Tuning a nanobody against a cupin family protein

A protein surface that mixes hydrophobic side chains with histidines, hydroxyl groups and charges poses a double problem. A binder gains by shielding the oily parts from water, but pays for any polar group it buries without a partner. The site considered here, on a quercetin dioxygenase-like cupin family protein from Actinomycetes, is such a surface, built from strands, loops and a short stretch of helix.

The target sequence is: MPHVESALRSASEEAAAHEKGRSAHLLIHDGPLRQTIIALQAGHVLAEHNSPPAASMYLLRGRVRVTGQDDSEVTQGQIVALTHVRHGVEALEDSVFLLTTVTSQSGESHGDSPESGHQH

The starting binder, a nanobody of 120 residues, is: DVQLVESGGGLVQAGGSLRLSCAASGFTVSKAVMYWGRQAPGKGREWVSDISTFRSLTYYASSVKGRFTISRDNAKNTLYLQMNNLKPEDTALYYCVKLTLEGLHWVEVWGQGTQVTVSS

Predicted structure:
Amino acid sequence: MPHVESALRSASEEAAAHEKGRSAHLLIHDGPLRQTIIALQAGHVLAEHNSPPAASMYLLRGRVRVTGQDDSEVTQGQIVALTHVRHGVEALEDSVFLLTTVTSQSGESHGDSPESGHQH
Amino acid sequence: DVQLVESGGGLVQAGGSLRLSCAASGFTVSKAVMYWGRQAPGKGREWVSDISTFRSLTYYASSVKGRFTISRDNAKNTLYLQMNNLKPEDTALYYCVKLTLEGLHWVEVWGQGTQVTVSS
Repeated sequence: MPHVESALRSASEEAAAHEKGRSAHLLIHDGPLRQTIIALQAGHVLAEHNSPPAASMYLLRGRVRVTGQDDSEVTQGQIVALTHVRHGVEALEDSVFLLTTVTSQSGESHGDSPESGHQH
Repeated sequence: DVQLVESGGGLVQAGGSLRLSCAASGFTVSKAVMYWGRQAPGKGREWVSDISTFRSLTYYASSVKGRFTISRDNAKNTLYLQMNNLKPEDTALYYCVKLTLEGLHWVEVWGQGTQVTVSS
């Protein structure tokens, strides 16, 4: 079983060494379910992109601003559902969060792949 | 520029084995989240197995667990899928996929695929 605390530490160290100030560790990939530990150094951003069909963020360390709809701040211990609109994330402190995403599996690659589905 | 080239597919009898290879260029396999997907005739694309950057944890679809093993060779920058005890239901075009996190969305780069055909 993955240890979230070990993943948090590793992600934080990797982000501190990375030129873009970030790291991502996929902990769970079970069909459409993905759970990812993301570390983001203070002042760095993940640019706004289309949201997956369903997502949540659980902030494990630090403080971030989720840009897009409400530009809300998320602090350690908070869990928030992410809407179906474009979201970005700005780290207000060195931060680590658990991103849970659900992708869809269908005859067309709708909502979980940039490539077209098989039906061509 | 990212390139993924799958090989090792072919025709095999049920109960047999194949090893698929994905030669990667333009990035380091050990630092990327990668997975194998497949597409059976008349069906949508299906996730099969992935390997994370965190402790090289491996994950499998229930239909292949215990029969397939994902691995990588960092010296050759290559991802592998060892497929044992193959069944006709495993017949599909198999793809190597690289995941890149853009904002909060995993973006996928797919290879051209290698055909696996399992005869009864």

All structures and outcomes here are computed predictions, untested by experiment. Residues are numbered sequentially along each chain, without an antibody numbering scheme, and CDR1, CDR2 and CDR3 are the nanobody's variable loops. Each variant makes one replacement in the working design, meaning the best design so far. At the outset that is the starting nanobody, which cannot be placed on the target with confidence.

The first variant is W106L, in the binder's CDR3. With it present, the hold on the target is predicted to loosen. Leucine stays hydrophobic but gives up tryptophan's broad ring and its hydrogen bond donor. Neither version has a reliable placement, so no particular contact can be blamed.

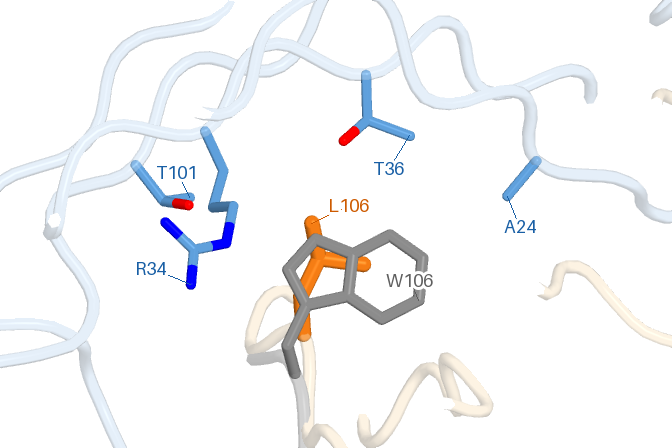
W106L is shown near target A24, R34, T36 and T101, with the old side chain gray, the new one orange and target residues blue. Each close-up shows one of several predicted models, with close polar atoms joined by dashes; the text counts only contacts that most of the models share.

The likely effect of L99F, also in CDR3, is weaker predicted binding. Phenylalanine is larger and more rigid than leucine and may fit less easily, though the docking is too uncertain to show it.

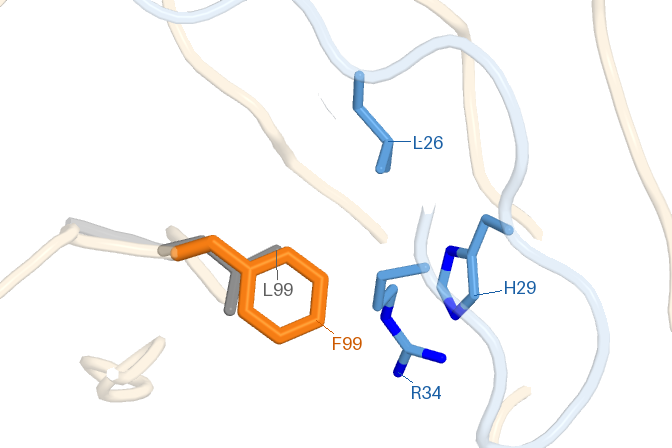
Binder replacement L99F appears with target L26, H29 and R34.

Compared with the working design, L101E in CDR3 is modelled as weaker. It trades a hydrocarbon for a carboxylate, which is costly to take out of water, but whether that cost applies here is unresolved.

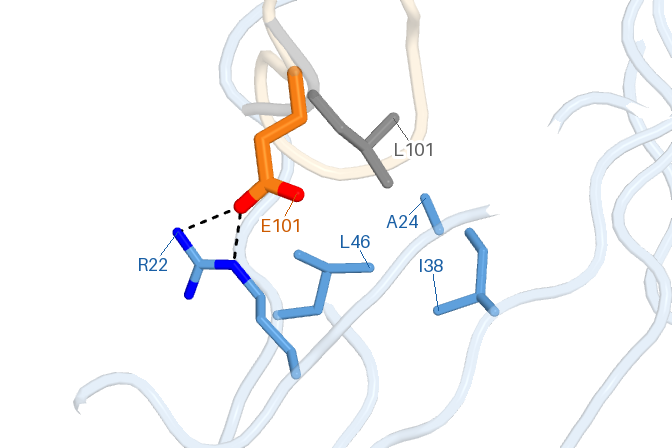
L101E is shown with target R22, A24, I38 and L46.

With the working design as the baseline, G103A in CDR3 lowers predicted affinity. Glycine permits backbone shapes that other residues resist, so even an added methyl group might strain the loop. No dependable contacts are available to test that idea.

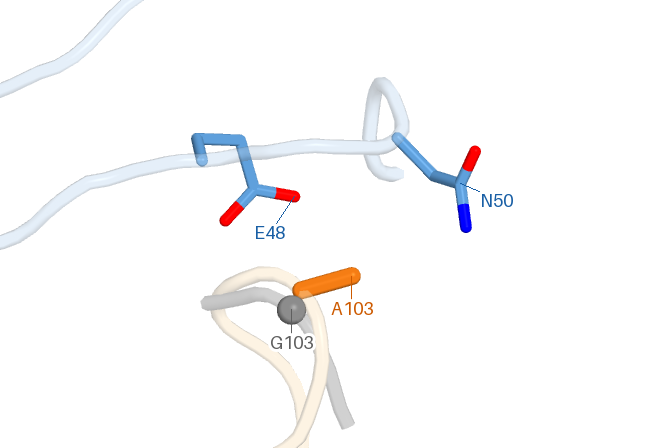
G103A is shown with target E48 and N50, the old binder overlaid on the new pose.

When the same glycine becomes methionine, in G103M, the binder's hold is expected to loosen. A long, flexible side chain could reach for hydrophobic contacts, yet the binder still finds no settled position.

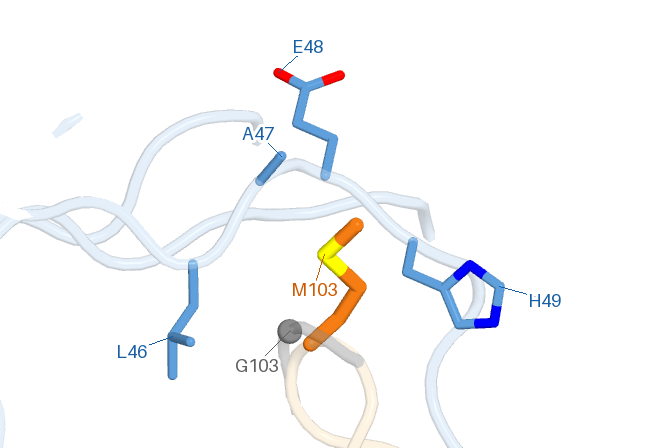
G103M appears with target L46, A47, E48 and H49.

The computed effect of G103E is weaker binding, again without a trustworthy placement. Small, long and charged side chains all fall behind glycine, which suggests that having a side chain at all is the difficulty.

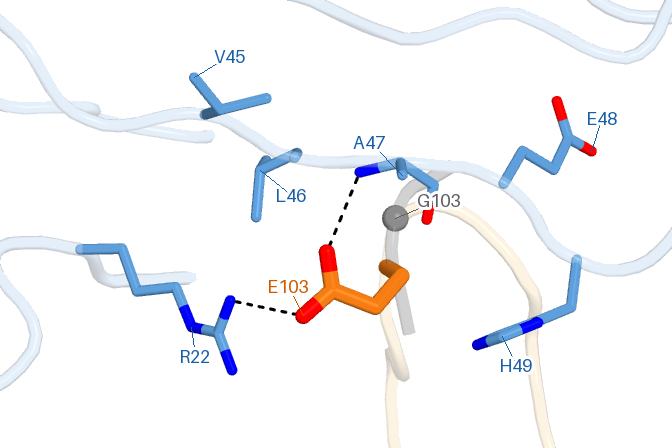
G103E is shown with target R22, V45, L46, A47, E48 and H49.

Set against the working design, W106H is predicted to be weaker. Histidine retains an aromatic ring and can donate a hydrogen bond, so those features in a smaller, more polar form seem insufficient. The binding geometry remains uncertain.

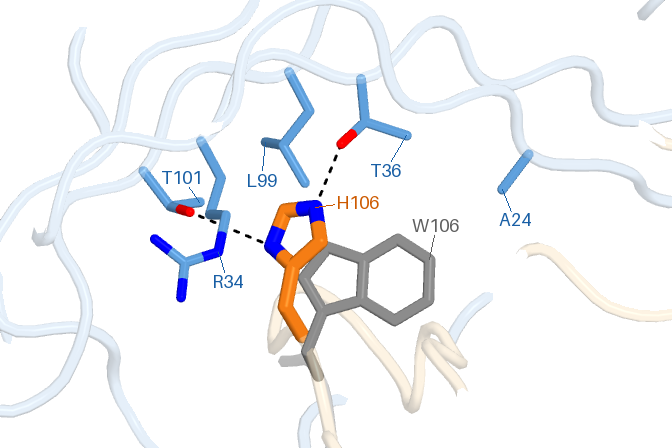
W106H appears with target A24, R34, T36, L99 and T101.

Relative to the same baseline, L99D in the binder lowers computed affinity. There are no reliable contacts to explain it, but with both phenylalanine and aspartate trailing leucine, a medium aliphatic side chain may suit this position.

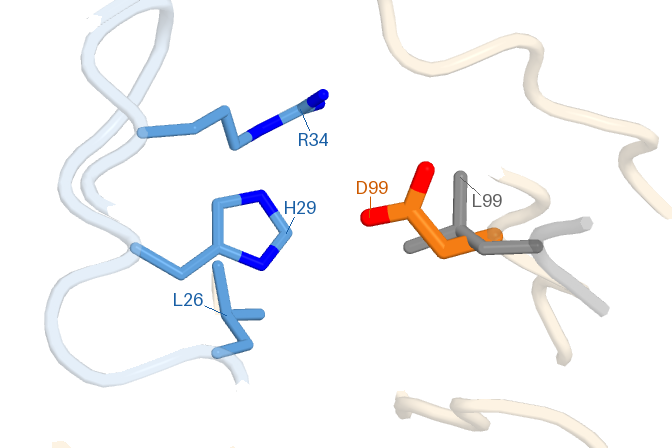
L99D is shown with target L26, H29 and R34.

With L101Q in place, the predicted hold on the target loosens, and the docking stays unresolved. Glutamine resembles glutamate without the charge, so lost hydrophobic character is a more plausible common cause for the two results here than charge alone.

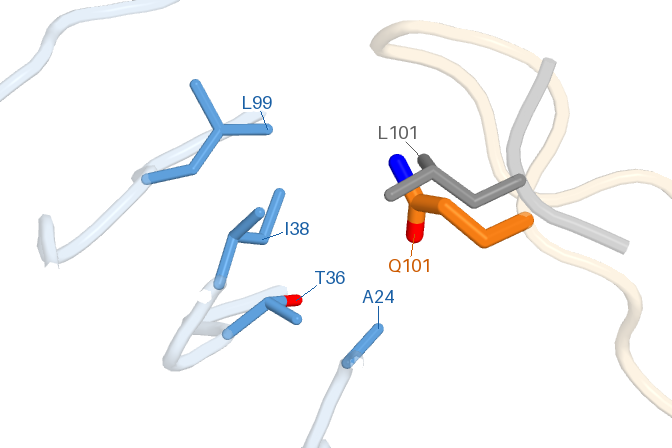
L101Q appears with target A24, T36, I38 and L99.

The expected effect of T53A, in CDR2, is binding that is about as strong as before. Removing threonine's hydroxyl and methyl branches leaves the placement just as doubtful. The starting sequence remains the working design.

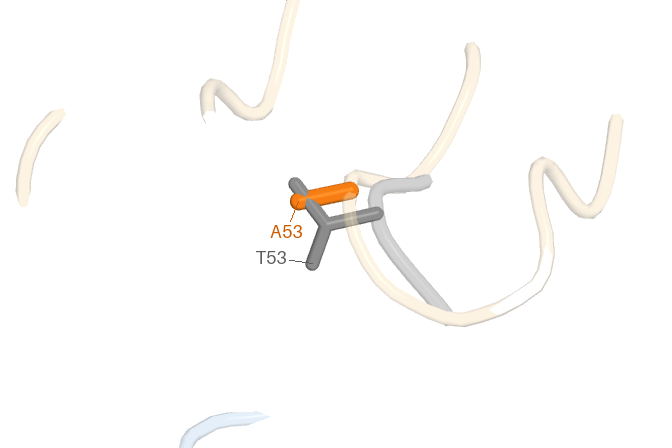
T53A is shown with the old binder overlaid on the new pose and no target residue near enough to draw.

Against the working design, S52F in CDR2 is modelled as stronger. The nanobody now has a credible placement, in which F52 rests against target L26, L27 and H29. Serine offers little surface to two leucines and a histidine ring, whereas a phenyl group can cover them, and this probably anchors the binder on that strand. S52F is carried forward.

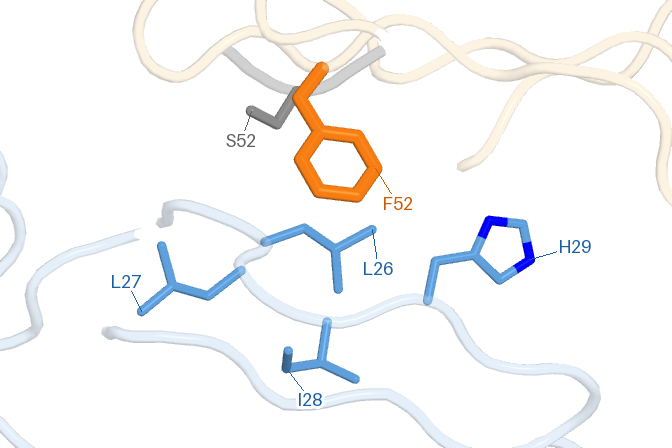
S52F appears with target L26, L27, I28 and H29.

From this new baseline, W106I sharply lowers predicted affinity. Binder W106 lies against target L26, R34 and T36 and forms a hydrogen bond to T36, while the isoleucine variant loses its defined placement. Isoleucine supplies neither a flat ring nor a side-chain donor. Together with the leucine and histidine results, this suggests that the site favors tryptophan's combination of breadth and hydrogen bonding.

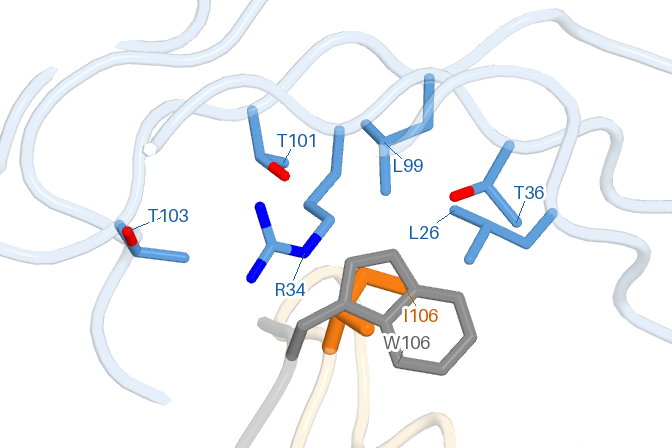
W106I is shown with target L26, R34, T36, L99, T101 and T103.

Once G103K is introduced, the binder's hold is expected to loosen. G103 only grazes target L46 and A47, and with lysine the complex can no longer be modelled reliably. So little direct contact suggests that glycine matters for loop shape or clearance, as the earlier replacements here also imply.

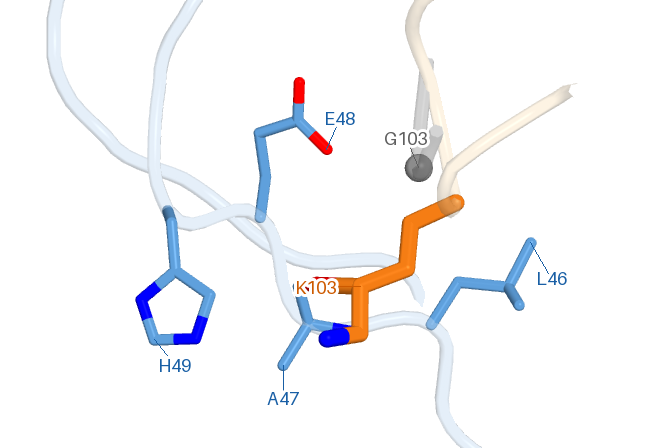
G103K appears with target L46, A47, E48 and H49.

The predicted effect of V33D, in CDR1, is stronger binding. Valine touches target L26, and aspartate still does after the binder shifts its position. A carboxylate is no natural partner for leucine, so this contact does not explain the gain. V33D joins S52F in the working design.

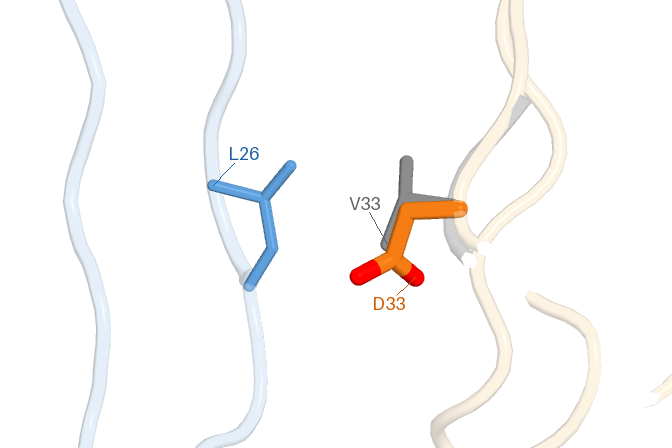
V33D is shown with target L26.

Compared with that design, W106N is computed to be far weaker. The tryptophan's packing against target L26, R34 and T36 and its hydrogen bond to T36 give way to an uncertain placement. Asparagine can donate hydrogen bonds, so a donor without the large ring is apparently not enough.

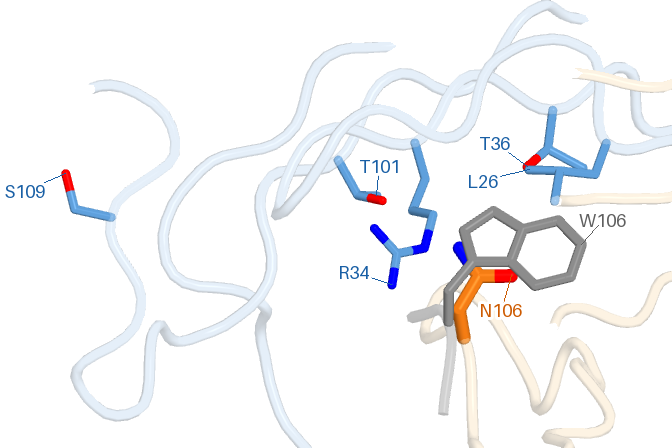
W106N appears with target L26, R34, T36, T101 and S109.

Taking the working design as the reference, D33N keeps predicted affinity near baseline. The binder shifts, but the contact with target L26 persists. Asparagine is close to aspartate in shape and carries no charge, which suggests that the negative charge is dispensable. The working design keeps D33.

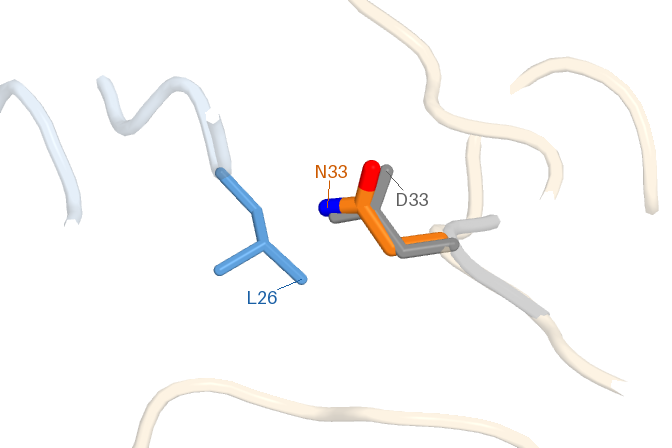
D33N is shown with target L26.

With F54T in CDR2, the modelled hold on the target loosens. F54 spans target S6, A7 and S10 in the helix and H25 and L27 in the strand. Threonine reaches only H25, which it both touches and hydrogen bonds to. As the binder moves, its R55 gains a hydrogen bond to target S6 and its D33 loses contact with target L26. The new hydrogen bonds apparently fail to repay the lost packing, perhaps because the groups involved already bond well to water.

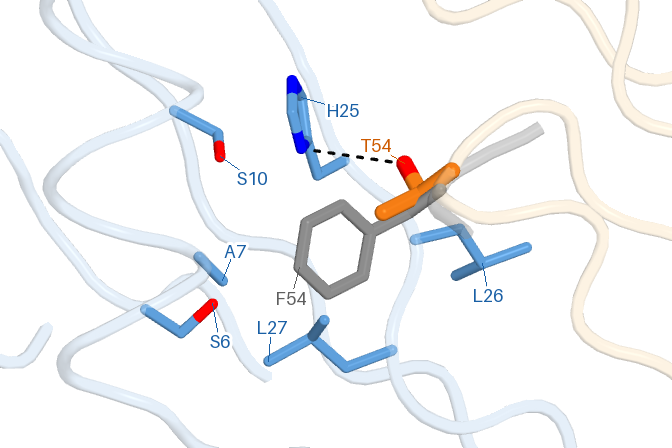
F54T appears with target S6, A7, S10, H25, L26 and L27.

The expected effect of D33M is weaker binding. Methionine also meets target L26, with a shift in the binder's position, so the contacts again offer no explanation. Aspartate and asparagine fare better here than valine and methionine, which points to a preference for a compact polar residue despite the hydrophobic neighbor.

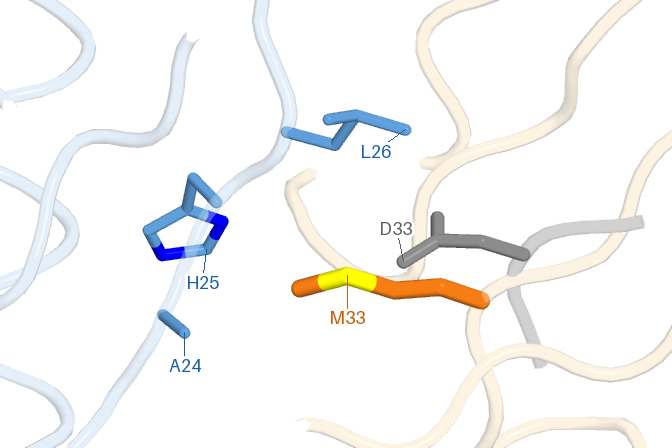
D33M is shown with target A24, H25 and L26.

Set against the working design, E108D in the binder's CDR3 is predicted to be far stronger. Both acids form a salt bridge with target R34, but aspartate is shorter by one methylene group. The binder shifts, and its L99 gains contact with target H29. A reasonable inference is that the shorter link preserves the charge pair while letting the loop sit more snugly. E108D is carried forward.

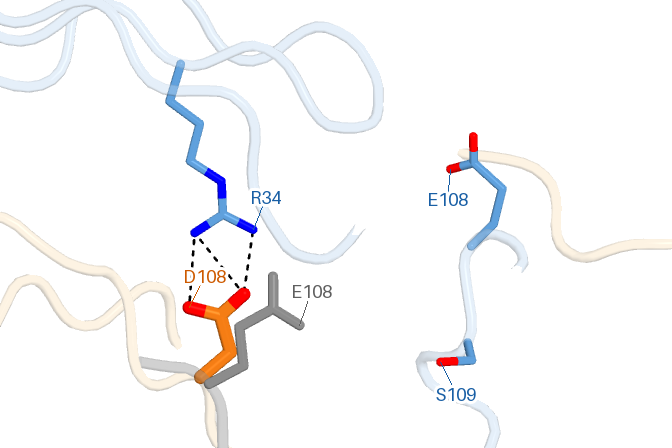
Binder replacement E108D appears with the target's own R34, E108 and S109.

The best design overall combines V33D, S52F and E108D. It is predicted to bind far better than the start, and its interface is modelled with confidence.

Its sequence is: DVQLVESGGGLVQAGGSLRLSCAASGFTVSKADMYWGRQAPGKGREWVSDIFTFRSLTYYASSVKGRFTISRDNAKNTLYLQMNNLKPEDTALYYCVKLTLEGLHWVDVWGQGTQVTVSS

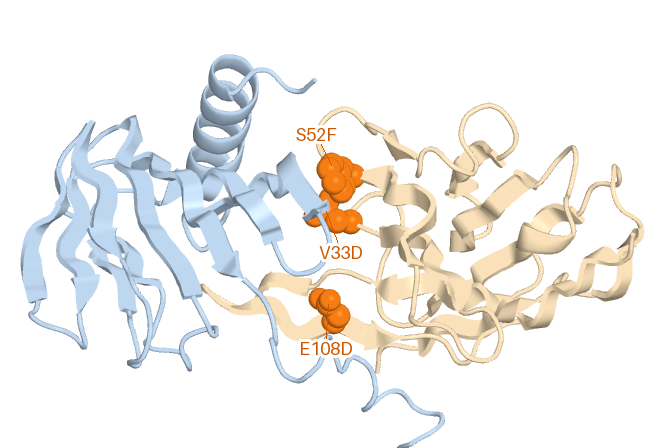
The whole final complex is shown with the target pale blue, the binder pale orange and the side chains that differ from the start as orange spheres.

For this target, the predictions favor broad aromatic side chains around the strand running from H25 to H29. Binder F52 covers target L26, L27 and H29, while F54 reaches target P2, S6, A7, H25 and L27. In the final complex, binder W106 lies against target L26, R34 and T103, and its hydrogen bond goes to target T101 in place of T36. Target H29 is further enclosed by binder Y35, L99 and D50, the last of which hydrogen bonds to it.

In CDR3, the predictions favor leucine at binder positions 99 and 101, the latter against target I38, along with glycine at 103 and a short acid at 108 to pair with target R34. In CDR1, position 33 does best with a compact polar side chain, charged or neutral. Binder L104 meets target V89, F97 and L99, binder L57 meets target P2, and framework R45 and W110 meet target H110, although no variant tests these residues, or binder Y35 and D50.

The changes the predictions discourage in the binder are shrinking the aromatic residues at 52, 54 or 106, adding a side chain at 103, making 99 or 101 polar, enlarging 99 to phenylalanine, and choosing a hydrophobic residue at 33 simply because it faces a leucine.